An isoleucine on a helix of the target, a bacterial response regulator, sits at the centre of this binding site. Nonpolar side chains surround it, and a phenylalanine-bearing loop and acidic residues lie to one side. The 67-residue minibinder covers the site with its first two helices. Every structure and outcome here comes from prediction rather than measurement.

Target sequence: MTMEETDQLSKALVIDSNPDDRGLLEEILHEYGYQVKGVEEIHEAAPLIKAEDFSLIISEFEFPTSDKIEILDLTRHLGSKAKVVLIAPHMRVETYIKALARGAFDCIDKSLEKSALREIIGATGKSIPVRKGLRISV

Starting binder: RRRRVRLSRRMQRVAEHLIEYFMSTSSTPEEQREFVAAIGRRSDFDPEAIEALLAFVQRRLARRRRQ

In silico complex, binder last:
Amino acid sequence: MTMEETDQLSKALVIDSNPDDRGLLEEILHEYGYQVKGVEEIHEAAPLIKAEDFSLIISEFEFPTSDKIEILDLTRHLGSKAKVVLIAPHMRVETYIKALARGAFDCIDKSLEKSALREIIGATGKSIPVRKGLRISV
Amino acid sequence: RRRRVRLSRRMQRVAEHLIEYFMSTSSTPEEQREFVAAIGRRSDFDPEAIEALLAFVQRRLARRRRQ
Repeated sequence: MTMEETDQLSKALVIDSNPDDRGLLEEILHEYGYQVKGVEEIHEAAPLIKAEDFSLIISEFEFPTSDKIEILDLTRHLGSKAKVVLIAPHMRVETYIKALARGAFDCIDKSLEKSALREIIGATGKSIPVRKGLRISV
Repeated sequence: RRRRVRLSRRMQRVAEHLIEYFMSTSSTPEEQREFVAAIGRRSDFDPEAIEALLAFVQRRLARRRRQ
């Protein structure tokens, strides 16, 4: 008898102060089979990260004057194995690259289309293969 | 059966950003290697993919410097 795979649903955390942006991300994550929790601010995320085993965290961040990125430092401090994707309205090259060097899985410019968001989320390893035609990318 | 290492679309985005970053910072090849290695240690990129990424980036930088 094969074990039920539904008991292994991955959990995602969305940290974004804008309810429309948060809702869009939640919808896309649900399409990929995630259980999703959303909060507005990083301080609300900390107790959730301590209590739950998230595999993906998507967080907005502001471009700080220092190179510190709070959610990356928090997840490392708490020992989370979640992949962290950062979202910002304008992603400068320097910020993108420094975020990767500090452990971000990827960064999203908020101006990206839904297809680009899905591609990045799919790259976290959570995808549903198309059985027929292999028309996943064109 | 062996598979060739190819840059995924995500890796291609990372490569383009690295090229722009390294062009702007006058980094040495050794500094570039260390920076890319740091990315690989904190990501789940396949080690062969990280080597392919660095080679691609450094080859593209060398070509752009001749222009």

## Design 1: R13Y/L18K/F35W/R42L

Introducing R13Y/L18K/F35W/R42L is predicted to lower binding sharply. In the starting binder, R13 forms salt bridges with target D106 and E119, L18 and F35 rest on the central isoleucine, I97, and R42 lies against target residues 101–103. The variant cannot be placed reliably. Losing salt bridges and bringing lysine to a nonpolar patch are plausible costs, though neither is isolated.

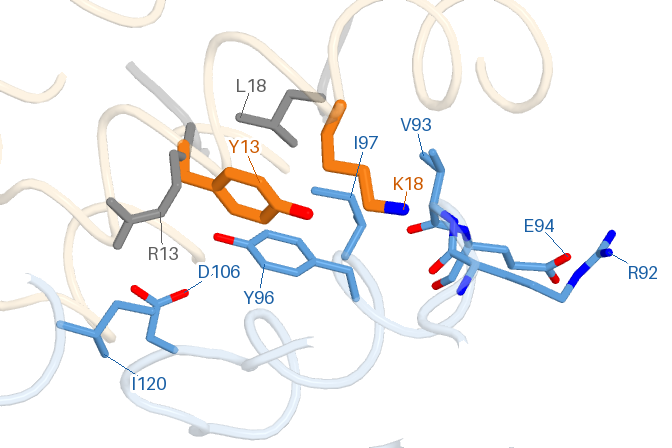
R13Y and L18K overlaid on the earlier pose near target I97 and D106, with old side chains gray, new ones orange and target residues blue. These views use one predicted model apiece and draw its polar contacts as dashes; the text counts only contacts that most of the models share.

## Design 2: R9I/R13K/A38V/I39V

For R9I/R13K/A38V/I39V, the computed effect is strongly unfavorable. Binder R9 and R13 originally pair with target E119, while A38 grazes target A101 and I39 meets L100 and A101. No dependable pose emerges. Lysine keeps its charge but may lack arginine's reach, and valine at 39 may leave a gap.

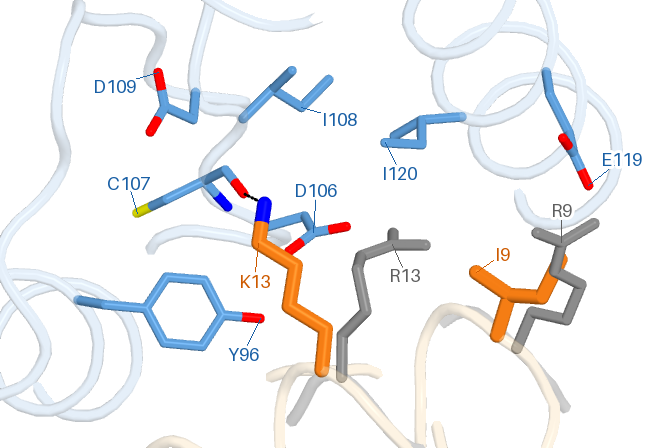
R13K and R9I beside target D106, E119 and I120.

## Design 3: I39F

Our model estimates that I39F diminishes binding. On helix 2, binder I39 fits against target L100 and A101. Phenylalanine is also hydrophobic, so shape may be the difficulty, although the ring's placement is uncertain.

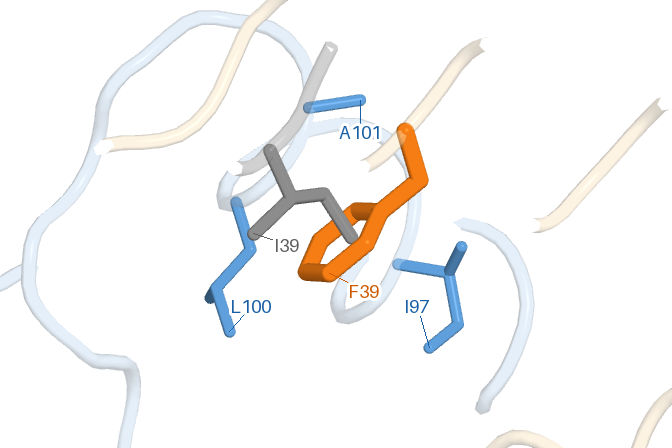
I39F with target I97, L100 and A101.

## Design 4: R9M/R10Y/R13M/L18V

With R9M/R10Y/R13M/L18V, the binder's predicted hold is far looser. Helix 1 loses the arginines facing target F105, D106 and E119, and the side chain at 18, against target I97, shrinks. The new contacts are unresolved, but removing so much positive charge opposite an acidic patch probably contributes.

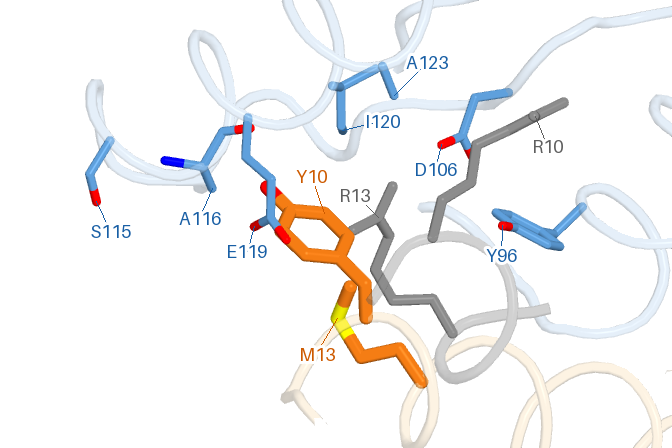
R10Y and R13M overlaid on the earlier pose near target D106, E119 and A123.

## Design 5: R9M/L18P/E20R/A38V

Introducing R9M/L18P/E20R/A38V is expected to lower binding greatly. Binder R9, L18 and E20 normally touch target E119, I97 and V93, respectively, and A38 skims A101. The variant has no trustworthy pose. Proline, lacking a backbone NH, could disrupt helix 1, but the other mutations may share the blame.

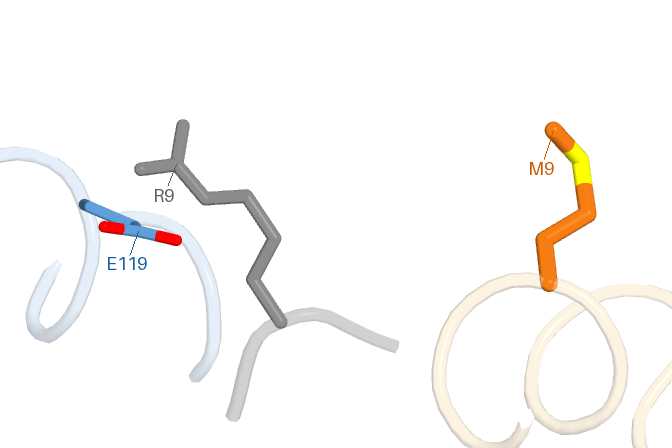
R9M overlaid on the earlier pose beside target E119.

## Design 6: R10E

R10E registers as strongly unfavorable for modelled binding. Binder R10 lies against target F105 and hydrogen-bonds to its backbone. Glutamate cannot donate that bond and, although its position is unclear, may be repelled by target D106 and E119.

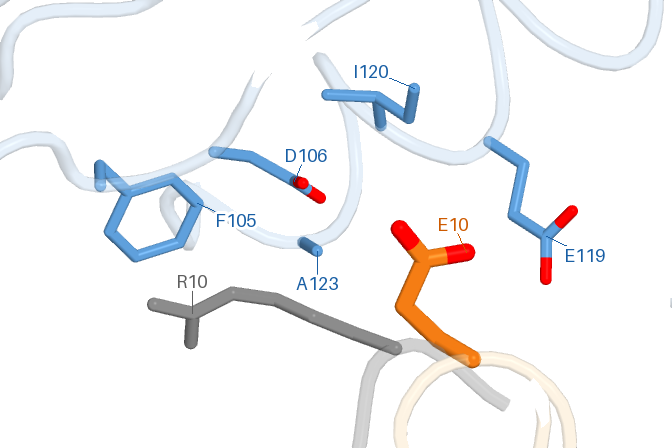
R10E overlaid on the earlier pose near target F105, D106 and E119.

## Design 7: S43A

Our model estimates that S43A boosts binding substantially. Binder S43, on helix 2, has no consistent target contact, whereas alanine brushes target L100, A104 and F105. Elsewhere, binder R13 gains contact with target Y96, R9 loses its salt bridge to E119, and Y21 leaves E94.

Alanine favors helices and may suit these nonpolar surroundings in this version of the binder, but such light contacts hardly explain so large a gain. This design becomes the running best.

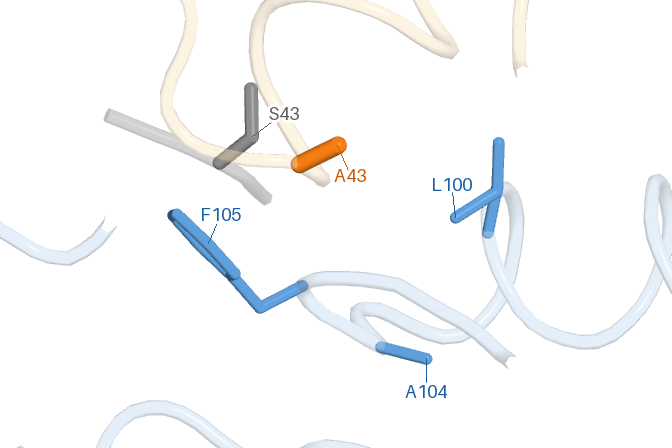
S43A beside target L100, A104 and F105.

## Design 8: Y21F/I39M/R42A/A43V

With Y21F/I39M/R42A/A43V, the computed hold is much looser. In the running best, Y21 touches target I97, I39 meets L100 and A101, and R42 hydrogen-bonds to the A101 backbone. Alanine cannot replace that side-chain bond, and valine at 43 might crowd the target loop. Without a reliable pose, both explanations remain tentative.

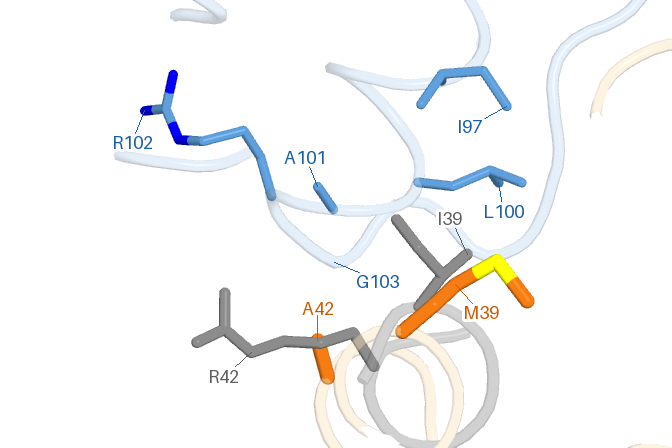
R42A and I39M overlaid on the earlier pose near target L100, A101 and R102.

## Design 9: R13L

Introducing R13L is predicted to lower binding steeply. Binder R13 lies against target Y96 and I120 while pairing with D106 and E119. Leucine, whose placement is unresolved, offers only nonpolar surface, suggesting that arginine's long reach and charged tip matter here.

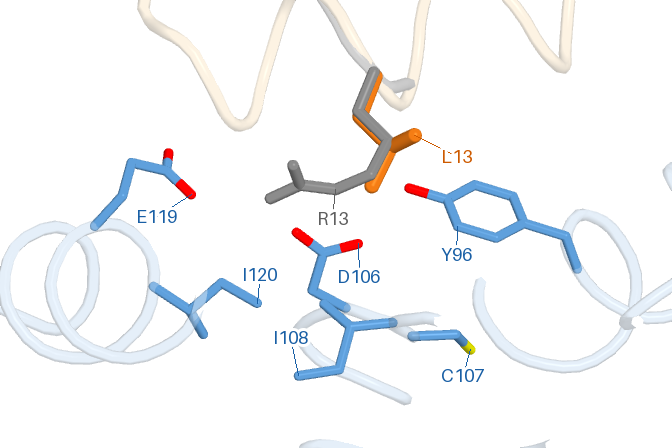
R13L overlaid on the earlier pose among target Y96, D106, E119 and I120.

## Design 10: R9P/H17Q/L18F/D44G

For R9P/H17Q/L18F/D44G, the predicted effect is very unfavorable. Beforehand, binder R9 touches target E119, H17 meets V93 and Y96, L18 meets I97, and the loop residue D44 rests on F105. No clear pose results. Proline may distort helix 1 and glycine may loosen the loop, but their effects cannot be separated from the rest.

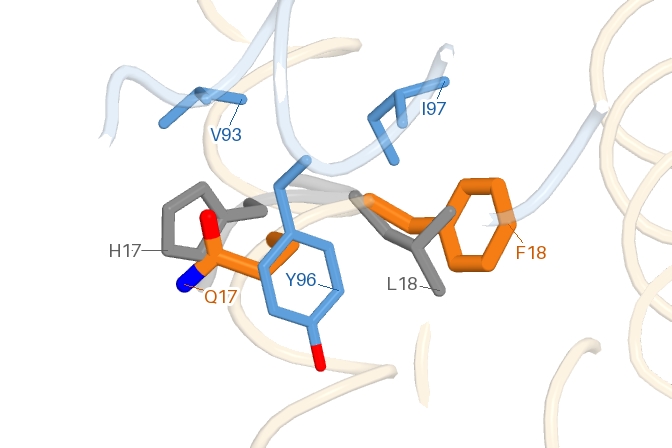
H17Q and L18F with target V93, Y96 and I97.

## Design 11: A38R

Our model estimates that A38R greatly diminishes binding. Binder A38 makes no lasting contact in the running best, and arginine only grazes target A101. Binder R13 loses its contact with target Y96 and its salt bridge to E119, while R9 trades packing on E119 for a salt bridge. Binder R42 also ends up near target R76, a like charge. The added arginine seems to unsettle this interface while contributing little.

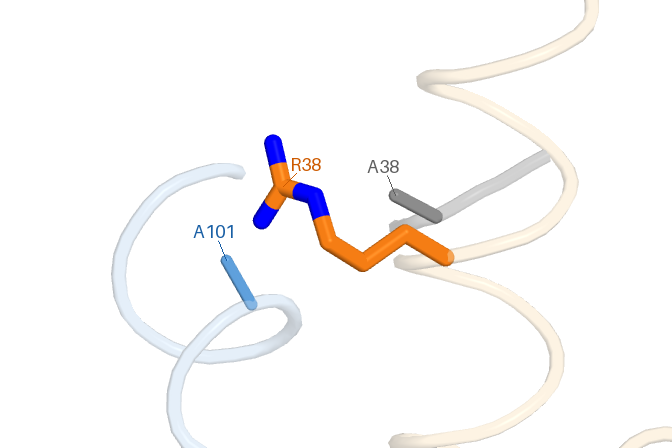
A38R beside target A101.

## Design 12: R42N

With R42N, the predicted hold is tighter. Binder R42 hydrogen-bonds to the backbone of target A101; asparagine bonds to that of L100 and nestles against G103. A short amide plausibly fits this helix end better. Meanwhile, binder R10 gains a salt bridge to target D106, H17 reaches I97 and F35 reaches A101, though R13 leaves Y96 and I120. The running best now carries R42N/S43A.

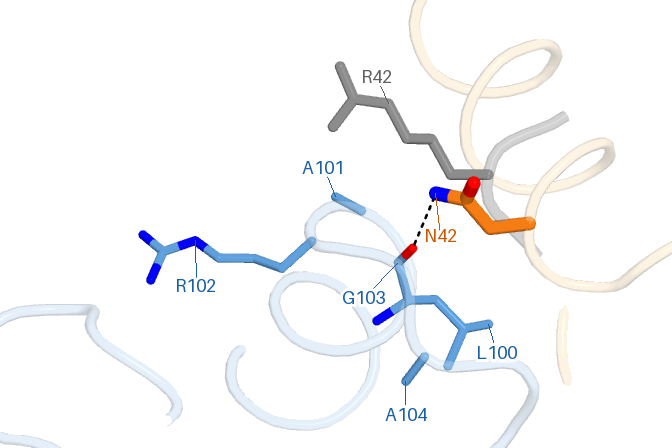
R42N with target L100, A101 and G103.

## Design 13: H17R/F35L/A38R/R60E

Introducing H17R/F35L/A38R/R60E is predicted to raise binding. Binder R17 keeps histidine's contacts with target V93 and Y96 but not I97, and L35 keeps I97 but not A101. Binder R38 now lies against target A101 and hydrogen-bonds to its backbone. Position 60, on helix 3, has no stable target contact before or after.

A38R alone was costly, so the smaller binder neighbours L35 and N42 may give the arginine room. No single mutation can take the credit, and all four pass into the running best.

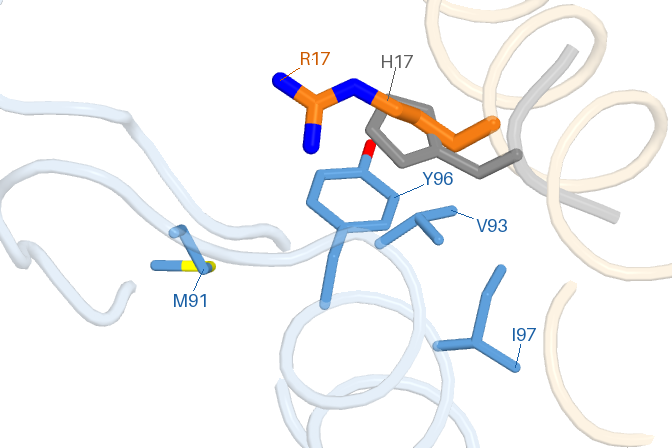
H17R with target M91, V93, Y96 and I97.

## Design 14: A43S

A43S comes out roughly neutral for computed binding. Binder A43 only skims target F105, while the restored serine hydrogen-bonds to its backbone. Serine had no such partner in the starting design, which may explain why alanine's earlier advantage disappears. The running best keeps A43.

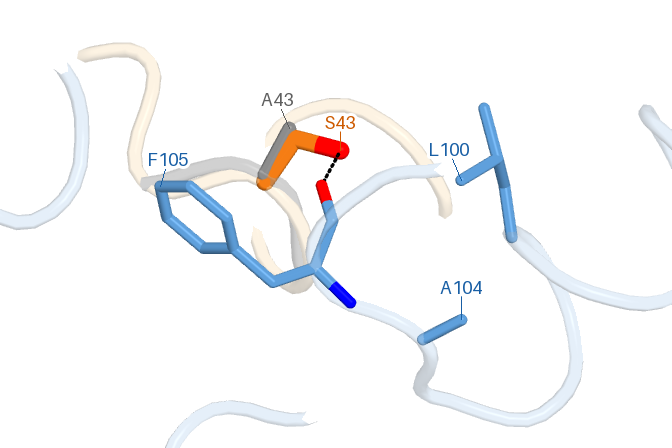
A43S beside target L100, A104 and F105.

## Design 15: R9N/L18Y/E20G/L35M

Our model estimates that R9N/L18Y/E20G/L35M diminishes binding severely. In the running best, L18 and L35 both meet target I97, R9 touches E119 and E20 touches V93. The variant's arrangement is uncertain. Tyrosine may crowd target I97, and glycine may weaken helix 1.

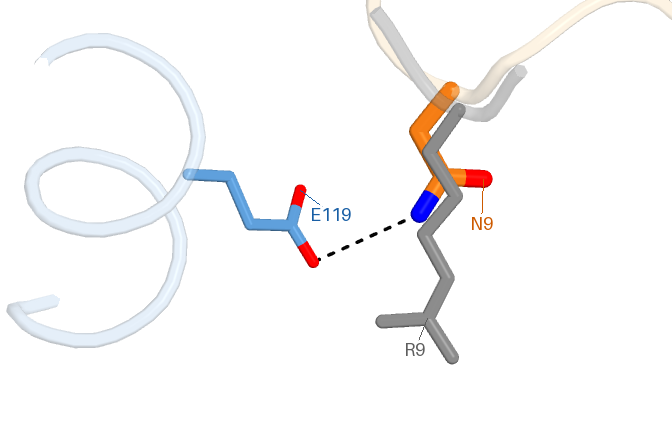
R9N beside target E119.

## Design 16: R13Q/L35I/I39Y/A43R

With R13Q/L35I/I39Y/A43R, the modelled hold is far looser, and the binder sits differently. Binder Q13 loses arginine's salt bridge to target E119, and I35 still meets I97. Binder Y39 retains target L100 but gives up I97 and A101. Binder R43 goes beyond alanine's light touch, resting on target F105, pairing with D106 and making a backbone hydrogen bond with S127. These additions apparently fail to offset the losses.

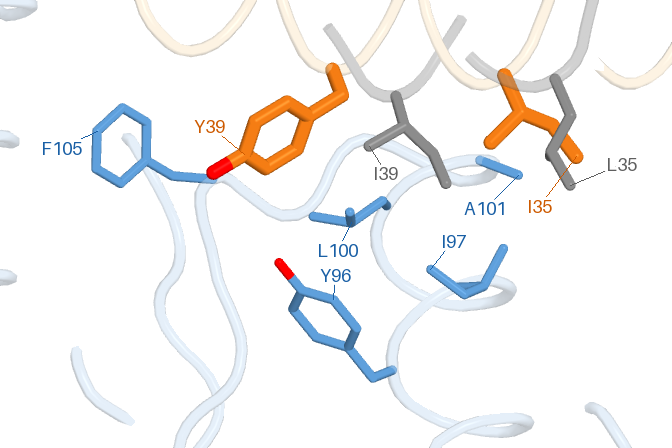
I39Y and L35I with target I97, L100 and A101.

## What the predictions favor

The best design overall is design 13, carrying H17R/F35L/A38R/R42N/S43A/R60E. It is predicted to bind far better than the start, with a confidently modelled interface.

Final binder: RRRRVRLSRRMQRVAERLIEYFMSTSSTPEEQRELVARIGRNADFDPEAIEALLAFVQRELARRRRQ

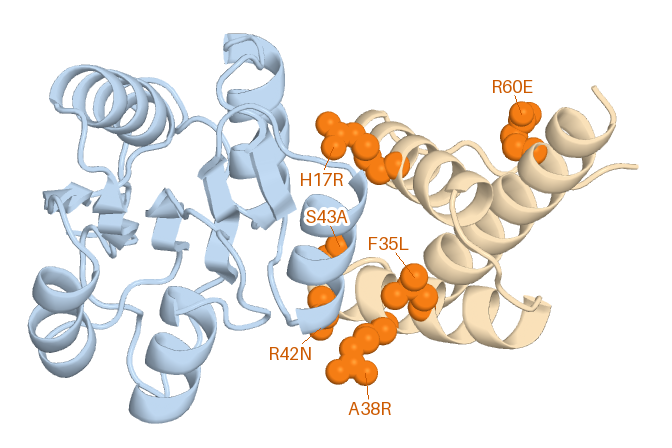
The final complex, with the target pale blue, the binder pale orange and side chains that differ from the start as orange spheres.

The predictions favor medium-sized aliphatic side chains at binder positions 18, 35 and 39, together covering target I97, L100 and A101, with V14, R17, E20 and Y21 alongside. They favor arginine at binder positions 10 and 13, facing the target's F105 backbone, D106 and E119. Near the end of the target helix, they favor hydrogen-bond donors to the L100 and A101 backbone: asparagine at binder position 42, and arginine at 38 only in the company of the other mutations. Binder position 43 does best small, with serine matching alanine in the final setting.

The changes to avoid are removing or reversing the charge at binder position 10 or 13 and placing an aromatic ring at 39. Proline or glycine in helix 1, replacements for L18 and larger residues at 43 also look unfavorable, though they appear only alongside other mutations.